Reshaping a minibinder for an iron-molybdenum cofactor biosynthesis protein

The target is a dinitrogenase iron-molybdenum cofactor biosynthesis protein from Bacteroidota, or possibly one domain of it: MKIAFAIQKQEGWDSIINSRFGRTENFALYDEKSDSFSYKSNEENVDAGHGAGIQASQIVVNFGAEVVITGGSYGPKAFDVLKAAKIKTFSQVGEITLKEAYKNFKANKYSETLESDK

The starting design is a helical minibinder of 64 residues: SPPEEARRLLRLGRRQIRRARAGGGEEARAEIRRLIADFYILKESAPDDPEVRRRYEELMRESS

The target's site combines helical residues (Ile54, Gln58, Val61, Asn62, Asp80, Val81, Ala84, Ala85) with loop residues (Gly64, Ala65, Glu66, Lys86, Ile87). The binder presents its second helix to this partly hydrophobic patch. All structures and outcomes here are computed predictions, and none has been measured. Each round makes substitutions in the binder and compares the variant with the running best, initially the starting design.

Round 1: what does p.Pro3Ala/p.Gln16Ala do?

Result: The variant ranks better and becomes the running best. Both positions lie in the first helix and make no steady target contact before or after. Alanine generally favors helices, which may help, but the contacts do not explain the gain.

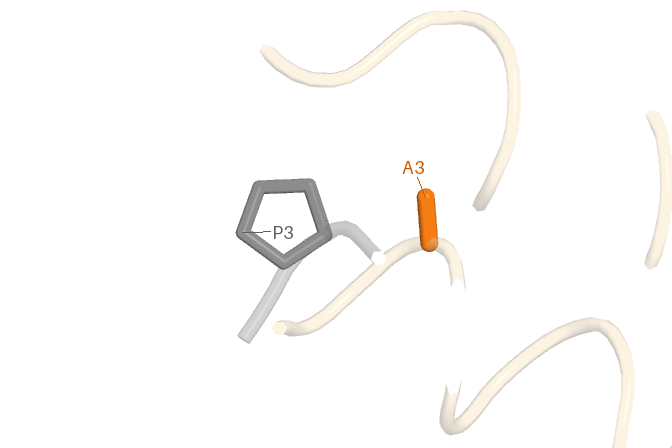
Close-up of p.Pro3Ala, old binder overlaid on the new pose, with the old side chain gray, the new one orange and no target residue (blue in other close-ups) near enough to draw. Throughout, dashed lines are the polar contacts of just the one model drawn; some don't hold up in repeat predictions, and the text doesn't count them.

Round 2: how does p.Ala37Phe/p.Asp38Leu/p.Tyr40Val fare?

Result: It ranks far worse, with no reliable pose. In the running best's second helix, Ala37 rests on target Val61, Asp38 grazes target Gln58, and Tyr40 covers target Asp80, Val81 and Ala84 while hydrogen bonding to Asp80. Phenylalanine may crowd a tight spot, and valine has neither tyrosine's reach nor its hydroxyl.

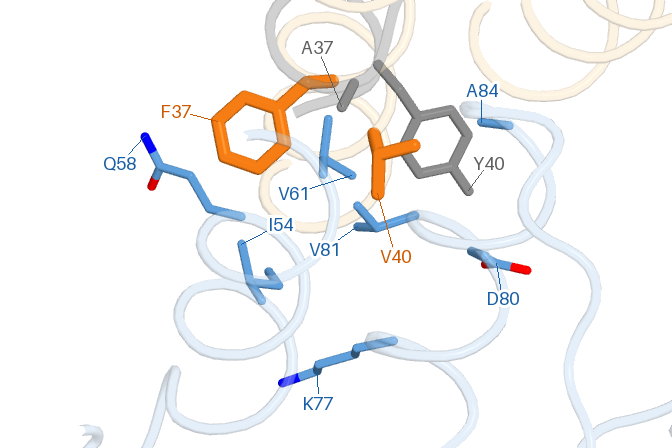
p.Ala37Phe/p.Tyr40Val near target Val61, Asp80, Val81 and Ala84.

Round 3: what about p.Arg34Thr/p.Tyr40Trp/p.Tyr56Phe?

Result: This ranks far worse, and its placement is uncertain. Arg34, in the second helix, had lain against target Val61 and Asn62, while Tyr56, in the third, only brushed target Ala84. Threonine is much shorter than arginine, and tryptophan, though aromatic, may not reproduce Tyr40's fit with target Asp80.

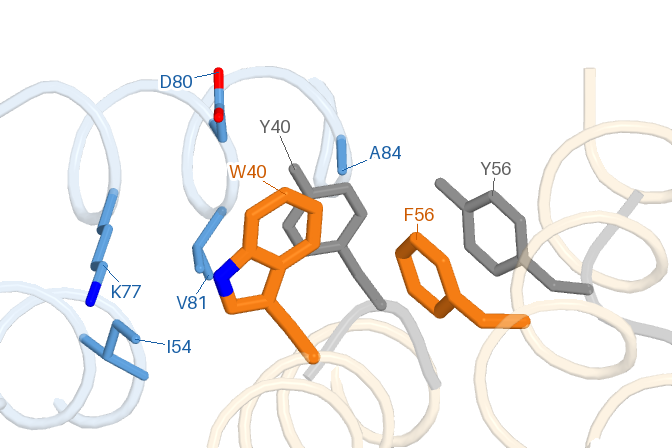
p.Tyr40Trp/p.Tyr56Phe near target Asp80, Val81 and Ala84.

Round 4: where does p.Glu26Lys/p.Arg34Trp/p.Tyr40Gln land?

Result: The design ranks far worse. Glu26, in the second helix, sits near the like-charged target Glu66, so lysine looks sensible there. But the variant also gives up Arg34's flexible chain and Tyr40's ring, and without a dependable pose the charge swap cannot be judged.

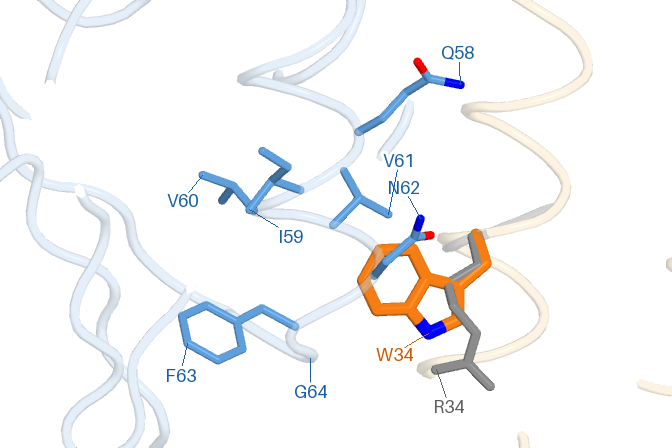
p.Arg34Trp overlaid on the earlier pose, near target Gln58, Val61 and Asn62.

Round 5: what comes of p.Glu26His/p.Asp38Ser/p.Ile41Tyr?

Result: It ranks worse, with no clear binding mode. Histidine removes the negative charge near target Glu66, and serine replaces a marginal contact with target Gln58. Ile41, in the second helix, had nestled against target Ile54 and Gln58, where tyrosine may be too bulky.

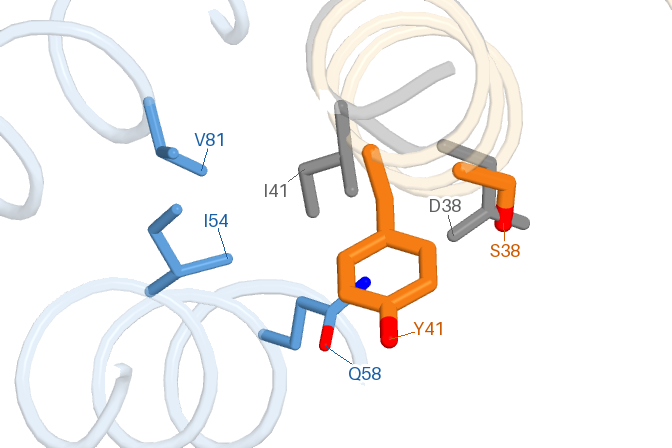
p.Asp38Ser/p.Ile41Tyr near target Ile54, Gln58 and Val81.

Round 6: how does p.Arg34Thr/p.Ile36Met/p.Tyr40Gly compare?

Result: The variant ranks far worse and cannot be placed confidently. Ile36, in the second helix, had touched target Ala84, and its neighbors Arg34 and Tyr40 covered much of the site. Glycine removes the tyrosine side chain entirely and tends to loosen helices, making it a plausible culprit.

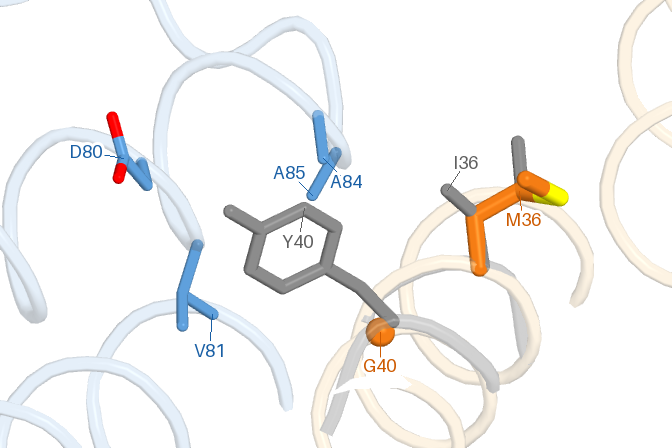
p.Ile36Met/p.Tyr40Gly overlaid on the earlier pose, near target Asp80, Val81, Ala84 and Ala85.

Round 7: what happens with p.Glu4Arg/p.Met60Gln?

Result: It ranks about the same and is not kept. Position 4, in the first helix, stays clear of the target. In the third helix, Met60 only skimmed target Ala84 and Lys86, whereas glutamine's amide hydrogen bonds to the Ala84 backbone and to Lys86. Added hydrogen bonds do not guarantee a higher rank.

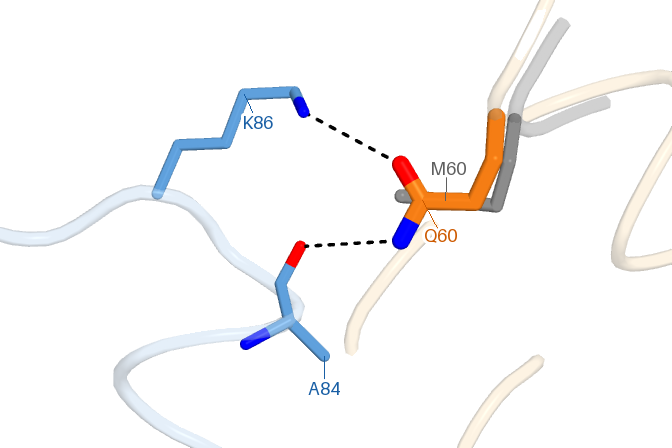
p.Met60Gln beside target Ala84 and Lys86.

Round 8: what is the effect of p.Glu31Arg/p.Ile36Leu/p.Met60Gln?

Result: This combination ranks far better and is the new running best. Gln60 forms the same hydrogen bonds, and Leu36 packs against target Lys86, where isoleucine had met target Ala84. Leucine suits both a helix and lysine's hydrocarbon stem. Position 31, in the second helix, has no steady contact either way. Given round 7, glutamine probably needs help, though the credit cannot be divided.

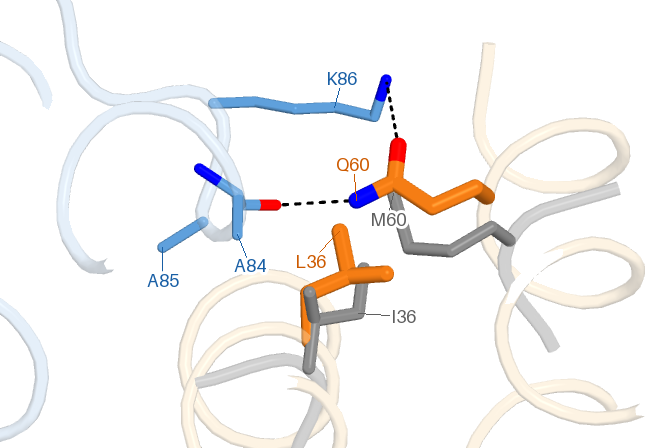
p.Ile36Leu/p.Met60Gln beside target Ala84, Ala85 and Lys86.

Round 9: how does p.Leu36Tyr/p.Ala37Leu do?

Result: It ranks far worse, lacking a trustworthy pose. Leu36 had leaned on target Lys86 and Ala37 on target Val61. Both replacements are larger, so they may hold the second helix off the surface.

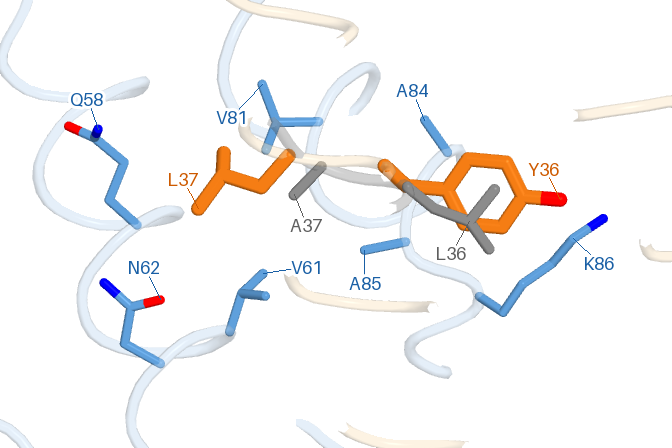
p.Leu36Tyr/p.Ala37Leu near target Val61, Ala84, Ala85 and Lys86.

Round 10: what follows from p.Ile41Glu/p.Tyr56Met?

Result: The pair ranks far worse, and no convincing pose emerges. Glutamate puts a charge where isoleucine met target Ile54 and Gln58, which is probably costly beside a hydrophobic residue. Tyr56 had little contact with target Ala84, but could also support the binder's fold.

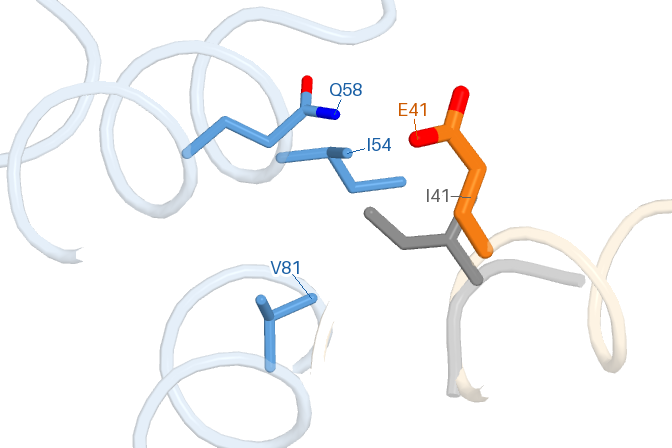
p.Ile41Glu overlaid on the earlier pose, near target Ile54, Gln58 and Val81.

Round 11: what does p.Glu4Arg/p.Ile32Val bring?

Result: It ranks better, and both substitutions carry forward. Neither position 4 nor position 32, in the second helix, steadily touches the target before or after, so the contacts offer no explanation.

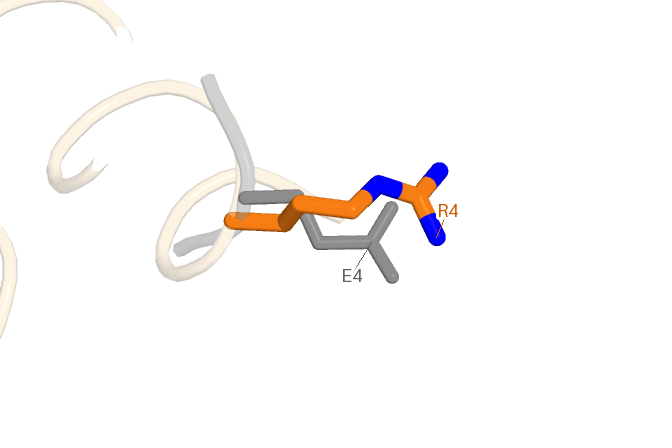
p.Glu4Arg, with no target residue near enough to draw.

Round 12: how does p.Tyr40Arg/p.Gln60Met turn out?

Result: The variant ranks far worse, with its pose in doubt. Arginine could in principle pair with target Asp80, but it lacks the ring that covered target Val81 and Ala84. Methionine, meanwhile, cannot replace Gln60's hydrogen bonds to target Ala84 and Lys86.

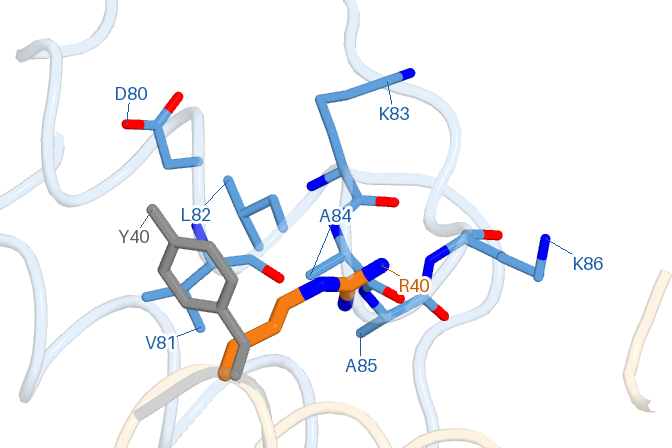
p.Tyr40Arg overlaid on the earlier pose, near target Asp80, Val81 and Ala84.

Round 13: what about p.Ala3Pro/p.Glu58Gln/p.Ser63Ala?

Result: This ranks better and takes over as the running best. Late in the third helix, Ala63 packs against target Lys86, which serine hardly reached, and a small nonpolar group plausibly suits the lysine stem. Binder positions 3 and 58, in the first and third helices, make no steady contact. Proline's return suggests that Ala3 from round 1 is dispensable.

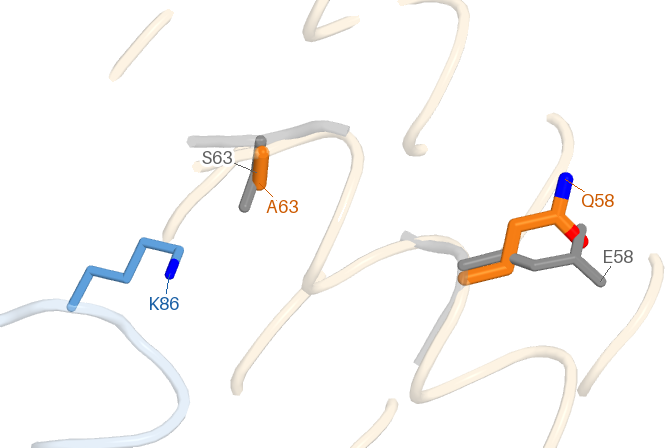
p.Glu58Gln/p.Ser63Ala, with target Lys86 drawn.

Round 14: where does p.Tyr56Glu/p.Gln60Phe/p.Ala63Leu rank?

Result: It ranks far worse. None of these third-helix positions keeps a steady target contact. Gone are Tyr56's light touch on target Ala84, Gln60's hydrogen bonds and Ala63's packing on target Lys86. Larger hydrophobic side chains at 60 and 63 buy no extra contact here.

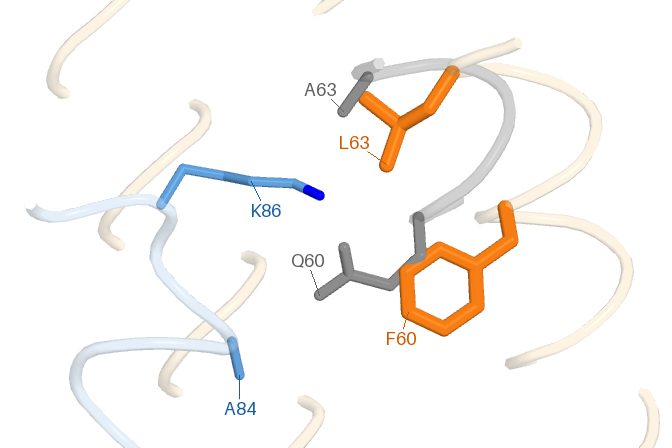
p.Gln60Phe/p.Ala63Leu, with target Ala84 and Lys86 drawn.

Round 15: what happens with p.Gln60Met/p.Ala63Ser?

Result: The design ranks worse. Restoring these starting residues trades hydrogen bonding and packing for glancing contacts around target Ala84 and Lys86, and Ile41's new contact with target Val81 does not make up for it. This supports Gln60 and Ala63 as a pair. Because Met60 allows a pose here, Arg40 looks the likelier problem in round 12.

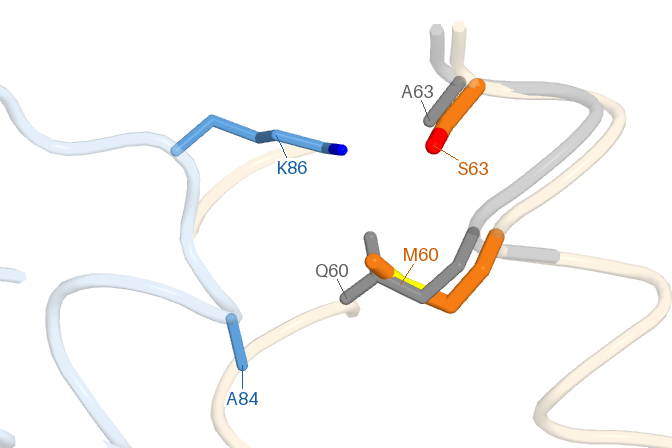
p.Gln60Met/p.Ala63Ser beside target Ala84 and Lys86.

Round 16: how does p.Arg33Ile/p.Leu36Phe/p.Ala37Pro fare?

Result: It ranks far worse and has no credible pose. Isoleucine cannot make the hydrogen bond that Arg33, in the second helix, gave to the backbone of target Ala65. Phenylalanine adds bulk near target Lys86, and proline may kink the helix where Ala37 met target Val61.

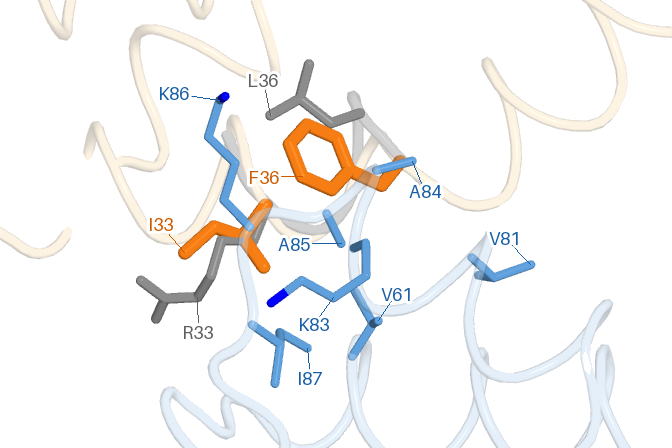
p.Arg33Ile/p.Leu36Phe overlaid on the earlier pose, near target Val61, Ala85 and Lys86.

Round 17: what does p.Arg34Lys/p.Ala63Asp do?

Result: The variant ranks worse. Asp63 keeps the packing on target Lys86 and adds a salt bridge and a backbone hydrogen bond with it, while Ile41 gains target Val81. However, Gln60 loses its hydrogen bond to Lys86, and Lys34 retains target Val61 but not Asn62. Aspartate may compete with Gln60, and an exposed salt bridge often contributes little.

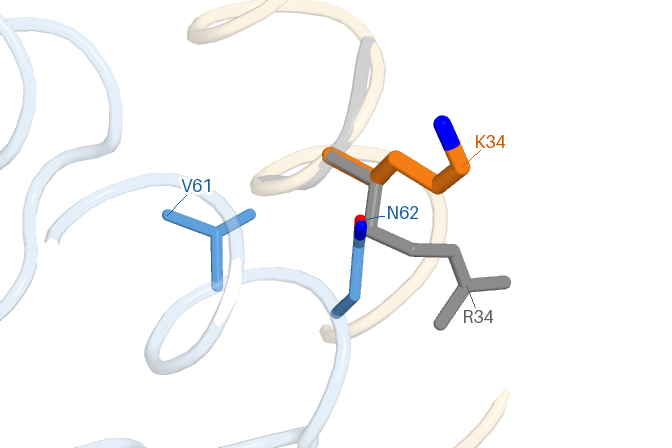
p.Arg34Lys beside target Val61 and Asn62.

Round 18: what comes of p.Arg34Ser/p.Gln60Glu/p.Ser64Val?

Result: It ranks worse. Ser34 hydrogen bonds to target Asn62 but loses arginine's packing there and on target Val61. Despite its opposite charge, Glu60 merely grazes target Lys86, and it has no amide to donate to the target's Ala84 backbone. At the binder's tail, Val64 drops serine's faint contact with Lys86. Ile41 gains target Val81, but Tyr40 loses its hydrogen bond to target Asp80.

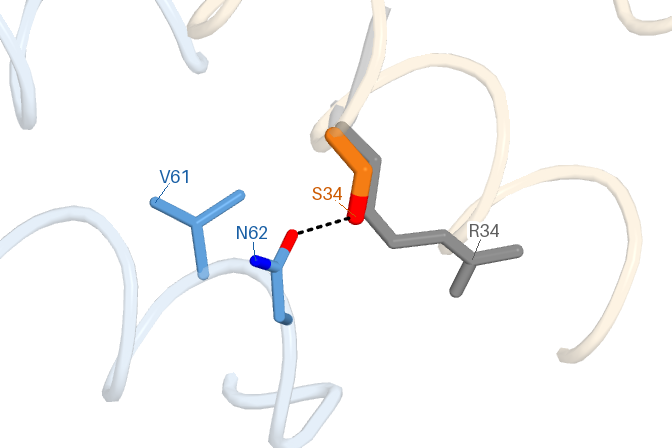
p.Arg34Ser beside target Val61 and Asn62.

The overall best is the round 13 design, which ranks far better than the start and has a confidently predicted interface. It carries p.Glu4Arg/p.Gln16Ala/p.Glu31Arg/p.Ile32Val/p.Ile36Leu/p.Glu58Gln/p.Met60Gln/p.Ser63Ala.

Its sequence is: SPPREARRLLRLGRRAIRRARAGGGEEARARVRRLLADFYILKESAPDDPEVRRRYEQLQREAS

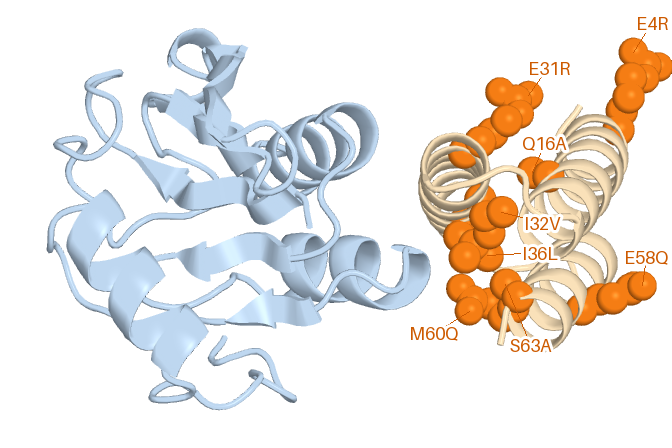
The final complex, with the target pale blue, the binder pale orange and side chains that differ from the start as orange spheres.

What does this target want from a binder? Every variant combines substitutions, so single-position preferences are inferences. The predictions favor keeping the core of the second helix: Tyr40, with its ring over target Val81 and Ala84 and its hydroxyl available to Asp80; a small Ala37 against target Val61; and an aliphatic Ile41 against target Ile54 and Gln58. They also favor long arginines at 33, reaching the target's Ala65 backbone, and at 34, spanning target Val61 and Asn62.

Around target Lys86, the predictions favor modest nonpolar packing from Leu36 and Ala63, together with a neutral amide at 60 that also bonds to the target's Ala84 backbone. They disfavor replacing Tyr40, adding aromatic bulk at 36, 37 or 41, putting proline at 37 or a charge at 41, and chasing Lys86 with acidic residues at 60 or 63. Binder Glu26 still sits against the like-charged target Glu66, and whether relieving that helps remains open.